# Reading a minibinder interface, edit by edit

The target is a Bacteroidales Type I restriction modification DNA specificity domain-containing protein: MLRLKDICQLIDGEKRNGKGICLDAKYLRGKSSATIVEKGKFVYAGDNIILVDGENSGEVFTVPQDGYMGSTFKQLWLSSAIWKPYILAFILFYKEDLRNSKRGAAIPHLNKELFYNLPIGIPPYQEQQRIAERINELSQLLK

The starting binder is a 90-residue minibinder: MRKAKLVVSFTNEGPNARIFGDFEVPDDISLADLKKEIKAAIRKIKSLGKRAENILKLLSEHEDEDVIRNGNFYEYQFENGIEVRASLQN

A model of the two together, with the target as the first chain:
């Protein structure tokens, strides 16, 4: 039985100067136009970023284009030893489980210690695919 | 033609162990043709050195149904912690 800390890290991303698109939560949700910033923490298309502050902490976005991640994000680095959609589905399930079961008047921040110590099972590859598909289907239905 | 960015990551070496390449593809490229273009782009990356041969072999053995597809990118994961990602721009 692994823990999330064994297969992923929350990292600050690469500091860079230069014009780039700001990948904040409103933009990533399609609720605002792109804005240009002159510096920040840069991420590449296909990278994953996770909200660490606010009501929606724990939400993961897969970056659609190169740009600077917003200040409420950390980059979620994932080991390729585990199939990424399975890890992402597990984190989605954790976020939903936390929201439904929680003690809950607490300030909505991602608790890194709790997150890193979550136990994760590593089933055979075919099961990882099936589980990821089921979680994503349930998530779409709960929208 | 669309611009494409190639990222080869060695995740067992940490989050910064990434090598980048650039290539171009037709707008409606098939997965099979995309794989060919990815392999050609890998051959052009000198910084991969001898590792390129192993990555090309791994790509040839990768099943199409196991390719991770998410919007404008395609990602090949391998059990040894190597991943190859192609992101299609625009």
């Amino acid at each position: 039985m692994l823990r999330l800390k064994d297969i992923c890290q929350l990292i600050d991303g690469e500091k860079r100067n230069g014009k780039g698109i700001c990948l904040d939560a409103k933009y990533l949700r399609g609720k605002s136009s792109a804005t240009i910033v002159e510096k920040g923490k840069f991420v590449y298309a296909g990278d994953n970023i996770i909200l660490v502050d606010g009501e929606n902490s724990g939400e993961v976005f897969t970056v659609p284009q190169d740009g600077y991640m917003g200040s409420t994000f950390k980059q979620l680095w994932l080991s390729s030893a585990i199939w990424k959609p399975y890890i992402l589905a597990f984190i989605l399930f954790y976020k939903e489980d936390l929201r439904n079961s929680k003690r809950g008047a607490a300030i909505p921040h991602l608790n890194k210690e709790l997150f890193y110590n979550l136990p994760i099972g590593i089933p055979p590859y075919q099961e990882q695919q099936r589980i990821a598909e089921r979680i994503n289907e349930l998530s779409q239905l709960l929208k | 033609m669309r611009k494409a960015k190639l990222v080869v990551s060695f995740t067992n070496e940490g989050p910064n162990a990434r090598i980048f390449g650039d290539f171009e593809v037709p707008d409606d490229i098939s997965l099979a043709d995309l794989k060919k273009e990815i392999k050609a782009a890998i051959r052009k990356i000198k910084s991969l050195g001898k590792r390129a041969e192993n990555i090309l072999k791994l790509l040839s053995e990768h099943e199409d149904e196991d390719v991770i597809r998410n919007g404008n990118f395609y990602e090949y994961q391998f059990e040894n912690g190597i991943e190859v990602r192609a992101s299609l721009q625009n």

The site centres on the target's S79–W83 loop and the helical residues K84 and P85 that follow it. Around them lie the target's Y44–D47 stretch, T62, D66, I11, W77 and Y125. The binder meets this surface with its strands and loops.

All structures and outcomes here come from computational prediction, and none has been measured.

## 1. V7I

Q: How does V7I compare with the starting binder in affinity?

A: It is predicted to outperform it. Binder V7, on strand 1, makes no lasting contact, whereas isoleucine reaches target Y44, as binder K5 now does too. The extra carbon probably helps cover the aromatic ring. This design becomes the running best.

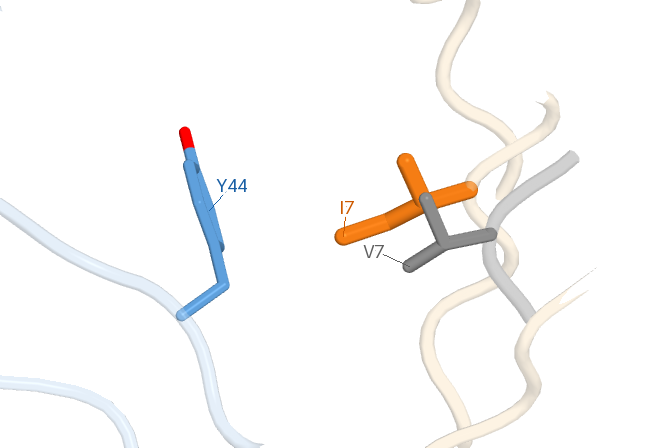
V7I beside target Y44, with the old side chain in gray, the new in orange and the target in blue. Dashes in these pictures mark polar contacts in a single prediction; a bond that most other predictions lack is treated as absent in the text.

## 2. E79F

Q: Up, down or flat: where does binding go after E79F?

A: Up, in the prediction. Binder loop residue E79 only grazes target S80 and A81. Phenylalanine settles against target I82, W83 and Y125, and its backbone hydrogen-bonds to that of target S80. This largely nonpolar patch plausibly suits a ring better than a carboxylate. The edit is kept.

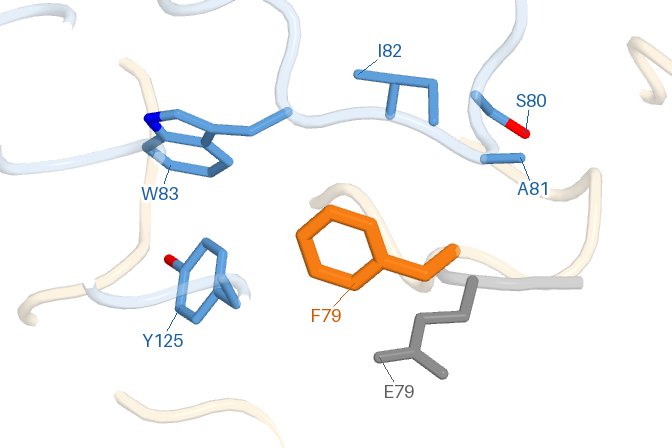
E79F with target S80, A81, I82, W83 and Y125.

## 3. N80D

Q: Does N80D tend to improve or spoil binding?

A: It is predicted to do neither. Binder loop residue N80 only brushes target S80, and aspartate finds no steady partner, so little seems at stake. The running best stands.

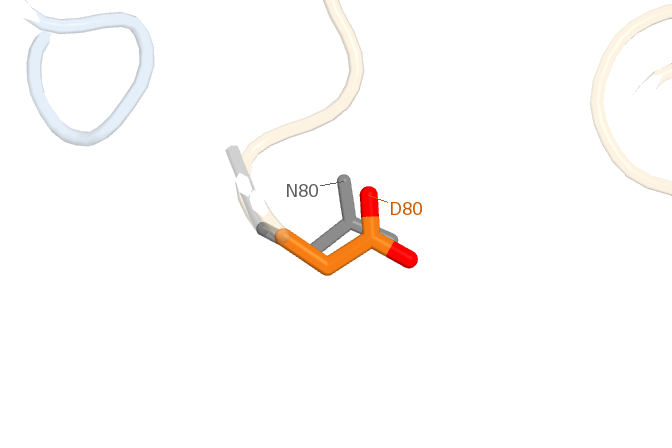
The binder's N80D edit.

## 4. R85S

Q: Does R85S give the target a stronger partner?

A: No, an equivalent one, as modelled. On strand 5, binder R85 forms a salt bridge with target D47 and hydrogen-bonds to the backbone of target A45 and G46. Serine gives these up but also removes a positive charge near target K84, which may offset the loss. R85 stays.

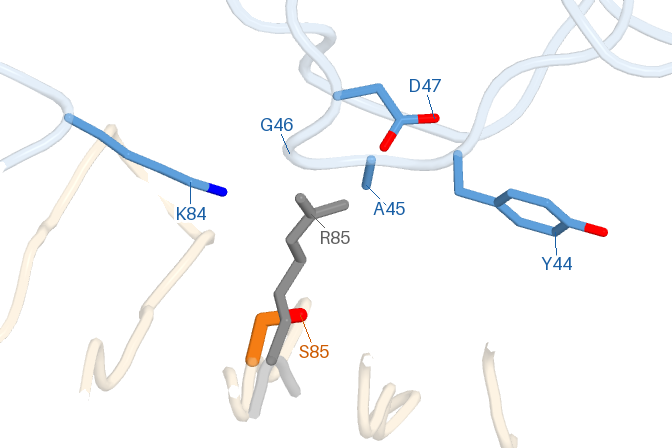
R85S with target Y44, A45, G46, D47 and K84.

## 5. I82V

Q: How does the binder's I82V variant compare with the running best?

A: Its predicted affinity matches closely. Either side chain on strand 5 merely skims target S80, so the missing carbon seems to matter little. The edit is set aside.

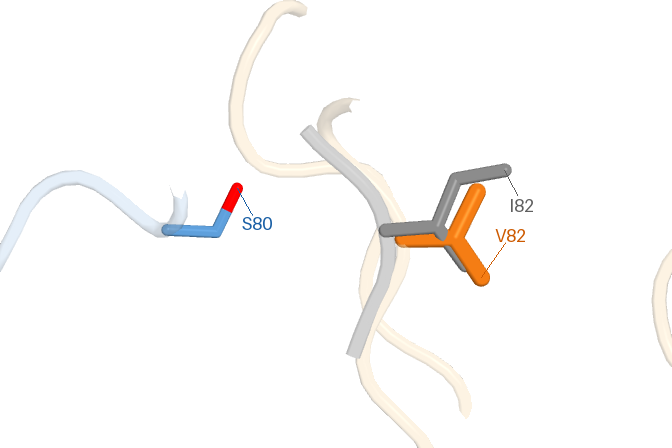
Binder I82V beside target S80.

## 6. I68M/R85H

Q: Is binding up, down or flat after I68M/R85H?

A: Far down, in the prediction. On strand 3, methionine lies against target W83 and P85, as isoleucine does. Histidine loses the arginine's links to target A45, G46 and D47, but serine loses them too without penalty. The contacts therefore leave the drop unexplained, and neither edit can be blamed alone. Both are discarded.

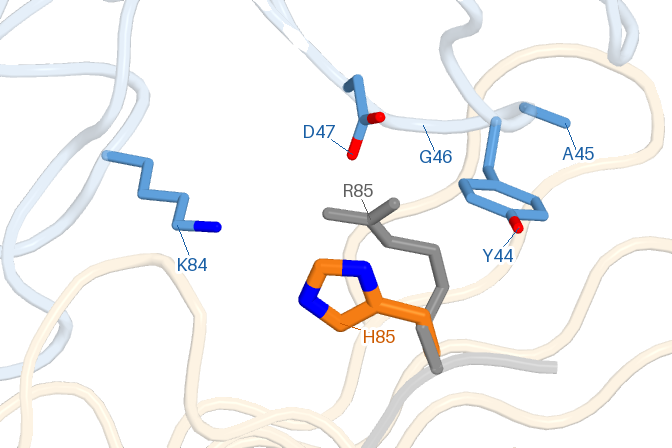
R85H with target Y44, A45, G46, D47 and K84.

## 7. F73I/E83V

Q: Does F73I/E83V improve binding or spoil it?

A: It is expected to improve it. On strand 4, isoleucine keeps the phenylalanine's contact with target A45 and G46, while target T62 passes to binder N70. On strand 5, valine gives up the glutamate's salt bridge to target K84. Binder F78 gains a backbone hydrogen bond to target S80, and binder F79 reaches target A81.

The smaller side chains may let the sheet seat better, though their contributions cannot be separated. Both edits carry forward.

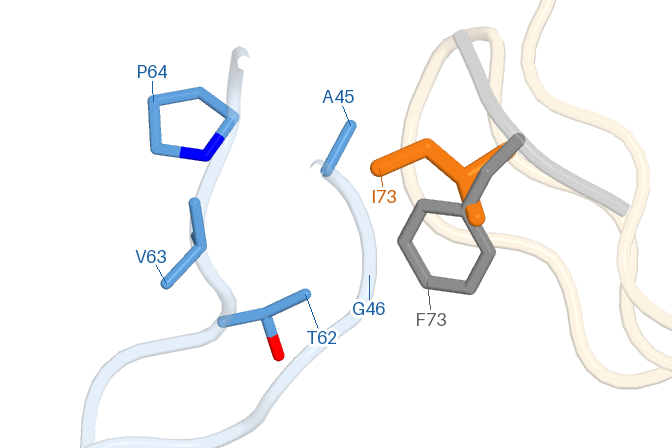
F73I with target A45, G46, T62, V63 and P64.

## 8. E75R

Q: Does E75R make a stronger partner than the running best?

A: No, it is predicted to make a far weaker one. Binder E75, on strand 4, forms a salt bridge with target K84. The arginine variant cannot be placed reliably, so its contacts are unknown, but repulsion from that lysine is a likely cause. E75 stays.

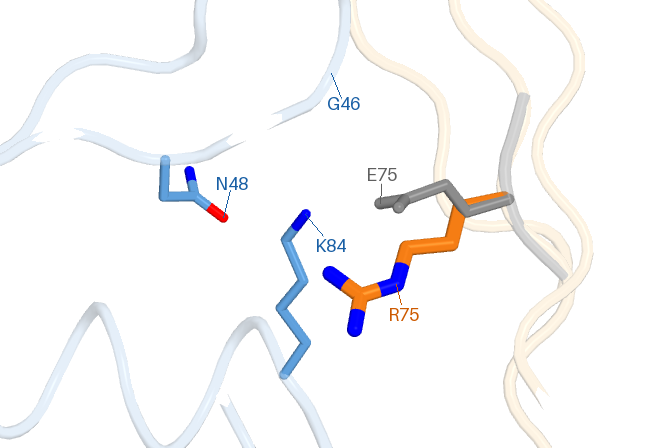
E75R laid onto the earlier design's pose, with target G46, N48 and K84.

## 9. S9A

Q: How does S9A compare with the running best in affinity?

A: The two are computed to be about level. Neither serine nor alanine at this strand 1 position holds a contact with the target. The edit is not kept.

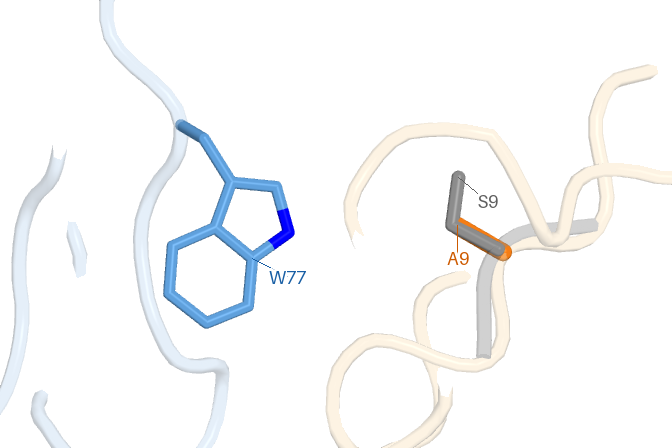
S9A near target W77.

## 10. Q77D/F79P

Q: Up, down or flat: what follows Q77D/F79P?

A: Predicted binding goes down. Binder Q77, on strand 4, hydrogen-bonds to the backbone of target S80, I82 and K84 and rests against target W83, whereas aspartate hardly reaches the target. Proline gives up the phenylalanine's packing with target I82, W83 and Y125. Binder T11 and P15 also lose contacts. Either edit could loosen the hold on the central loop, and neither is kept.

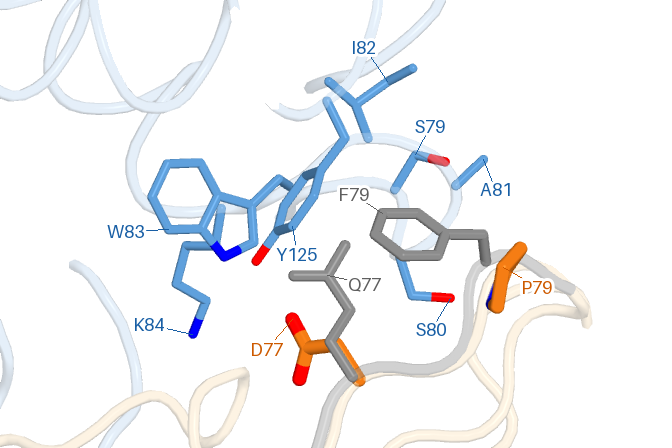
Q77D/F79P with target S79 through K84 and Y125.

## 11. D66R

Q: Does the binder edit D66R help or harm binding?

A: Neither, as modelled. The loop aspartate hydrogen-bonds to target Y125 and Q129, while arginine retains only the packing against Y125. Those bonds, and the charge here, appear dispensable. The running best is unchanged.

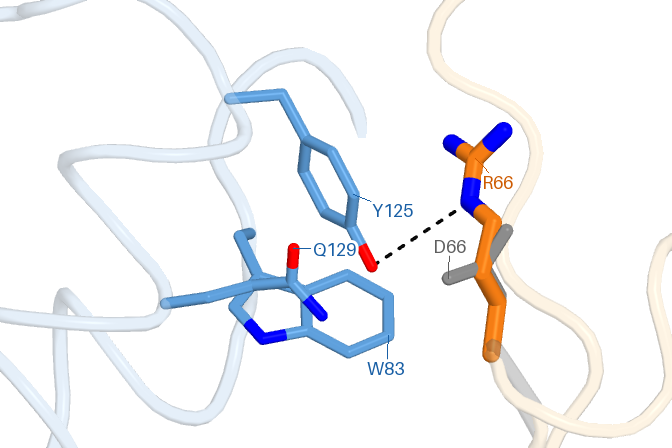
Binder D66R with target W83, Y125 and Q129.

## 12. N70T

Q: Does the target gain a stronger partner with N70T?

A: No, the prediction is for a comparable one. Asparagine and threonine, both small and polar, each touch target T62 from strand 3. The binder keeps N70.

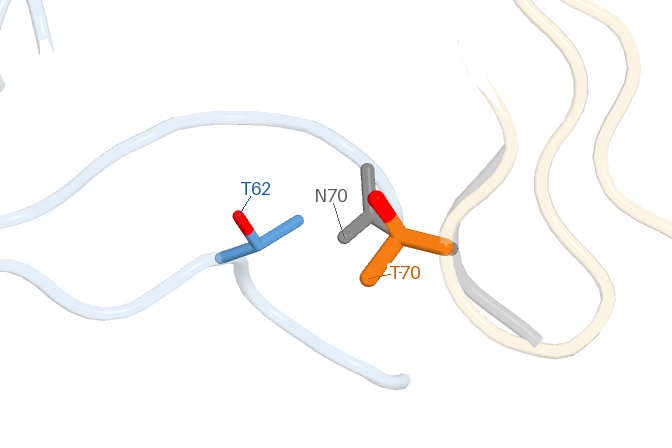
N70T beside target T62.

## 13. F78D

Q: How does F78D measure up to the running best?

A: It is a close match in predicted affinity. This strand 4 residue bonds to target S80 through its backbone, before and after the edit. That probably explains why so different a side chain is tolerated. F78 stays.

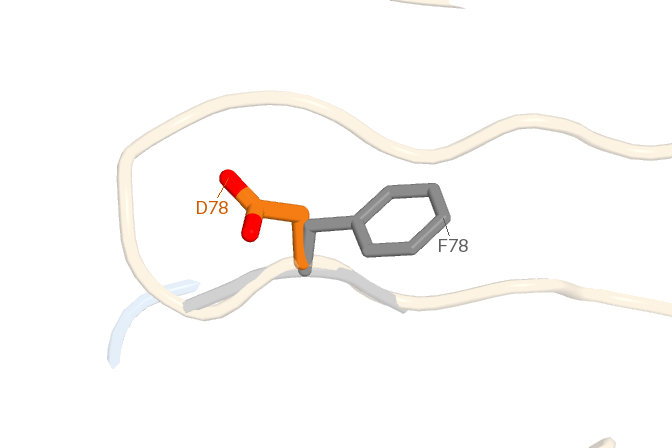
The binder's F78D edit.

## 14. Q77M

Q: Does binding rise, fall or stay flat after Q77M?

A: It stays flat in the model. Methionine loses the glutamine's hydrogen bonds to the target backbone but lies along target S80, I82, W83 and K84. Broader packing may compensate for the polar contacts. The edit is not adopted.

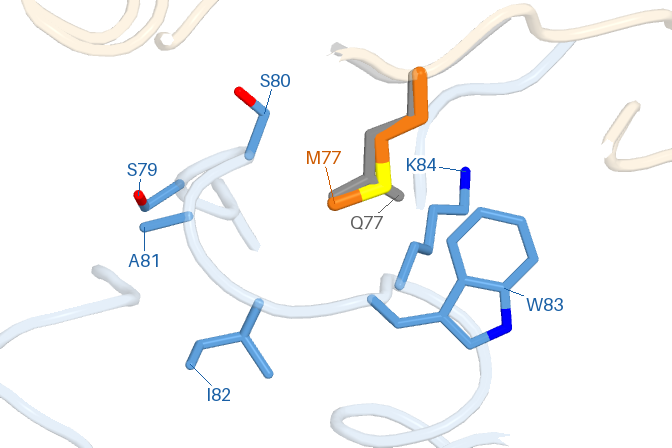
Q77M with target S79 through K84.

## 15. P15V

Q: Is P15V likely to improve or spoil binding?

A: It is expected to do neither. In this binder loop, proline and valine both rest on target I11 and W77, suggesting that either compact nonpolar residue serves. P15 remains.

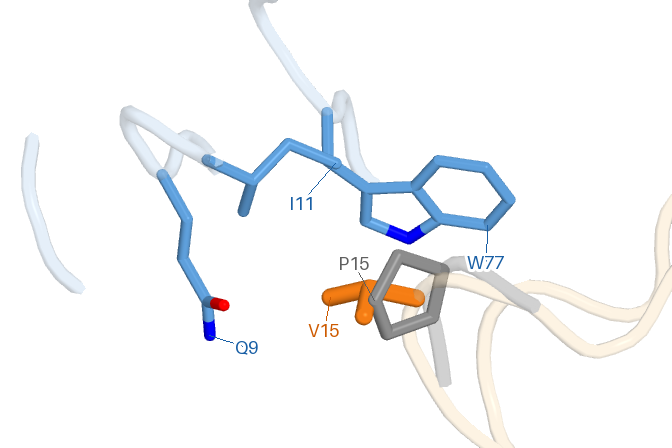
P15V with target Q9, I11 and W77.

## 16. Q77D

Q: Does Q77D alone give the target a stronger partner?

A: No, a weaker one by prediction. Aspartate hydrogen-bonds to target S80 but loses the glutamine's contacts with target I82, W83 and K84. Binder F78 also loses its bond to target S80.

Since methionine is tolerated, the trouble is probably a short, charged side chain that neither packs well nor donates hydrogen bonds to backbone carbonyls. This edit could account for at least part of the decline in design 10. Q77 stays.

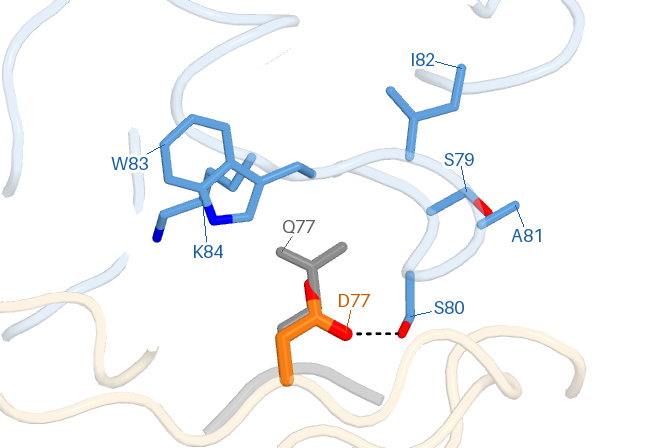
Q77D with target S79 through K84.

## What this target wants

The best design overall is design 7, which carries V7I/F73I/E79F/E83V and is predicted to bind far better than the start, with a confidently modelled interface.

Its sequence is: MRKAKLIVSFTNEGPNARIFGDFEVPDDISLADLKKEIKAAIRKIKSLGKRAENILKLLSEHEDEDVIRNGNIYEYQFFNGIVVRASLQN

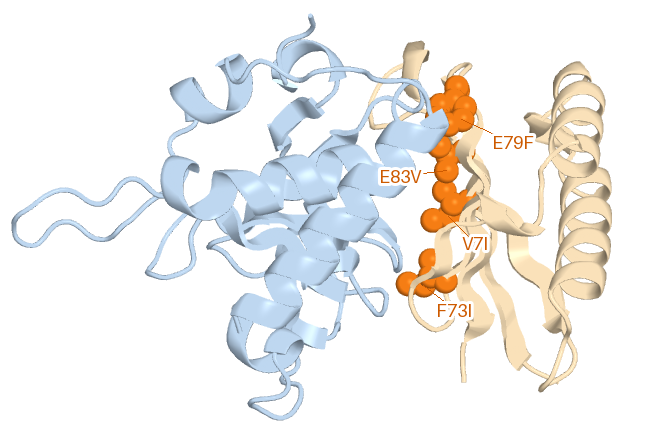
The final complex, with the target in pale blue, the binder in pale orange and side chains that differ from the start as orange spheres.

The predictions favor nonpolar cover in two places: an aromatic ring at binder position 79 against target I82, W83 and Y125, and isoleucine at binder position 7 against target Y44. They also favor glutamate at binder position 75, facing target K84, and a long, uncharged side chain such as glutamine or methionine at binder position 77, along the central loop. Isoleucine and valine at binder positions 73 and 83 are favored as a pair.

Some convincing contacts appear optional, since the polar bonds of binder D66 or R85 can go with little predicted change. The binder edits to avoid, by these predictions, are arginine at 75, aspartate at 77 with or without proline at 79, and the combination I68M/R85H.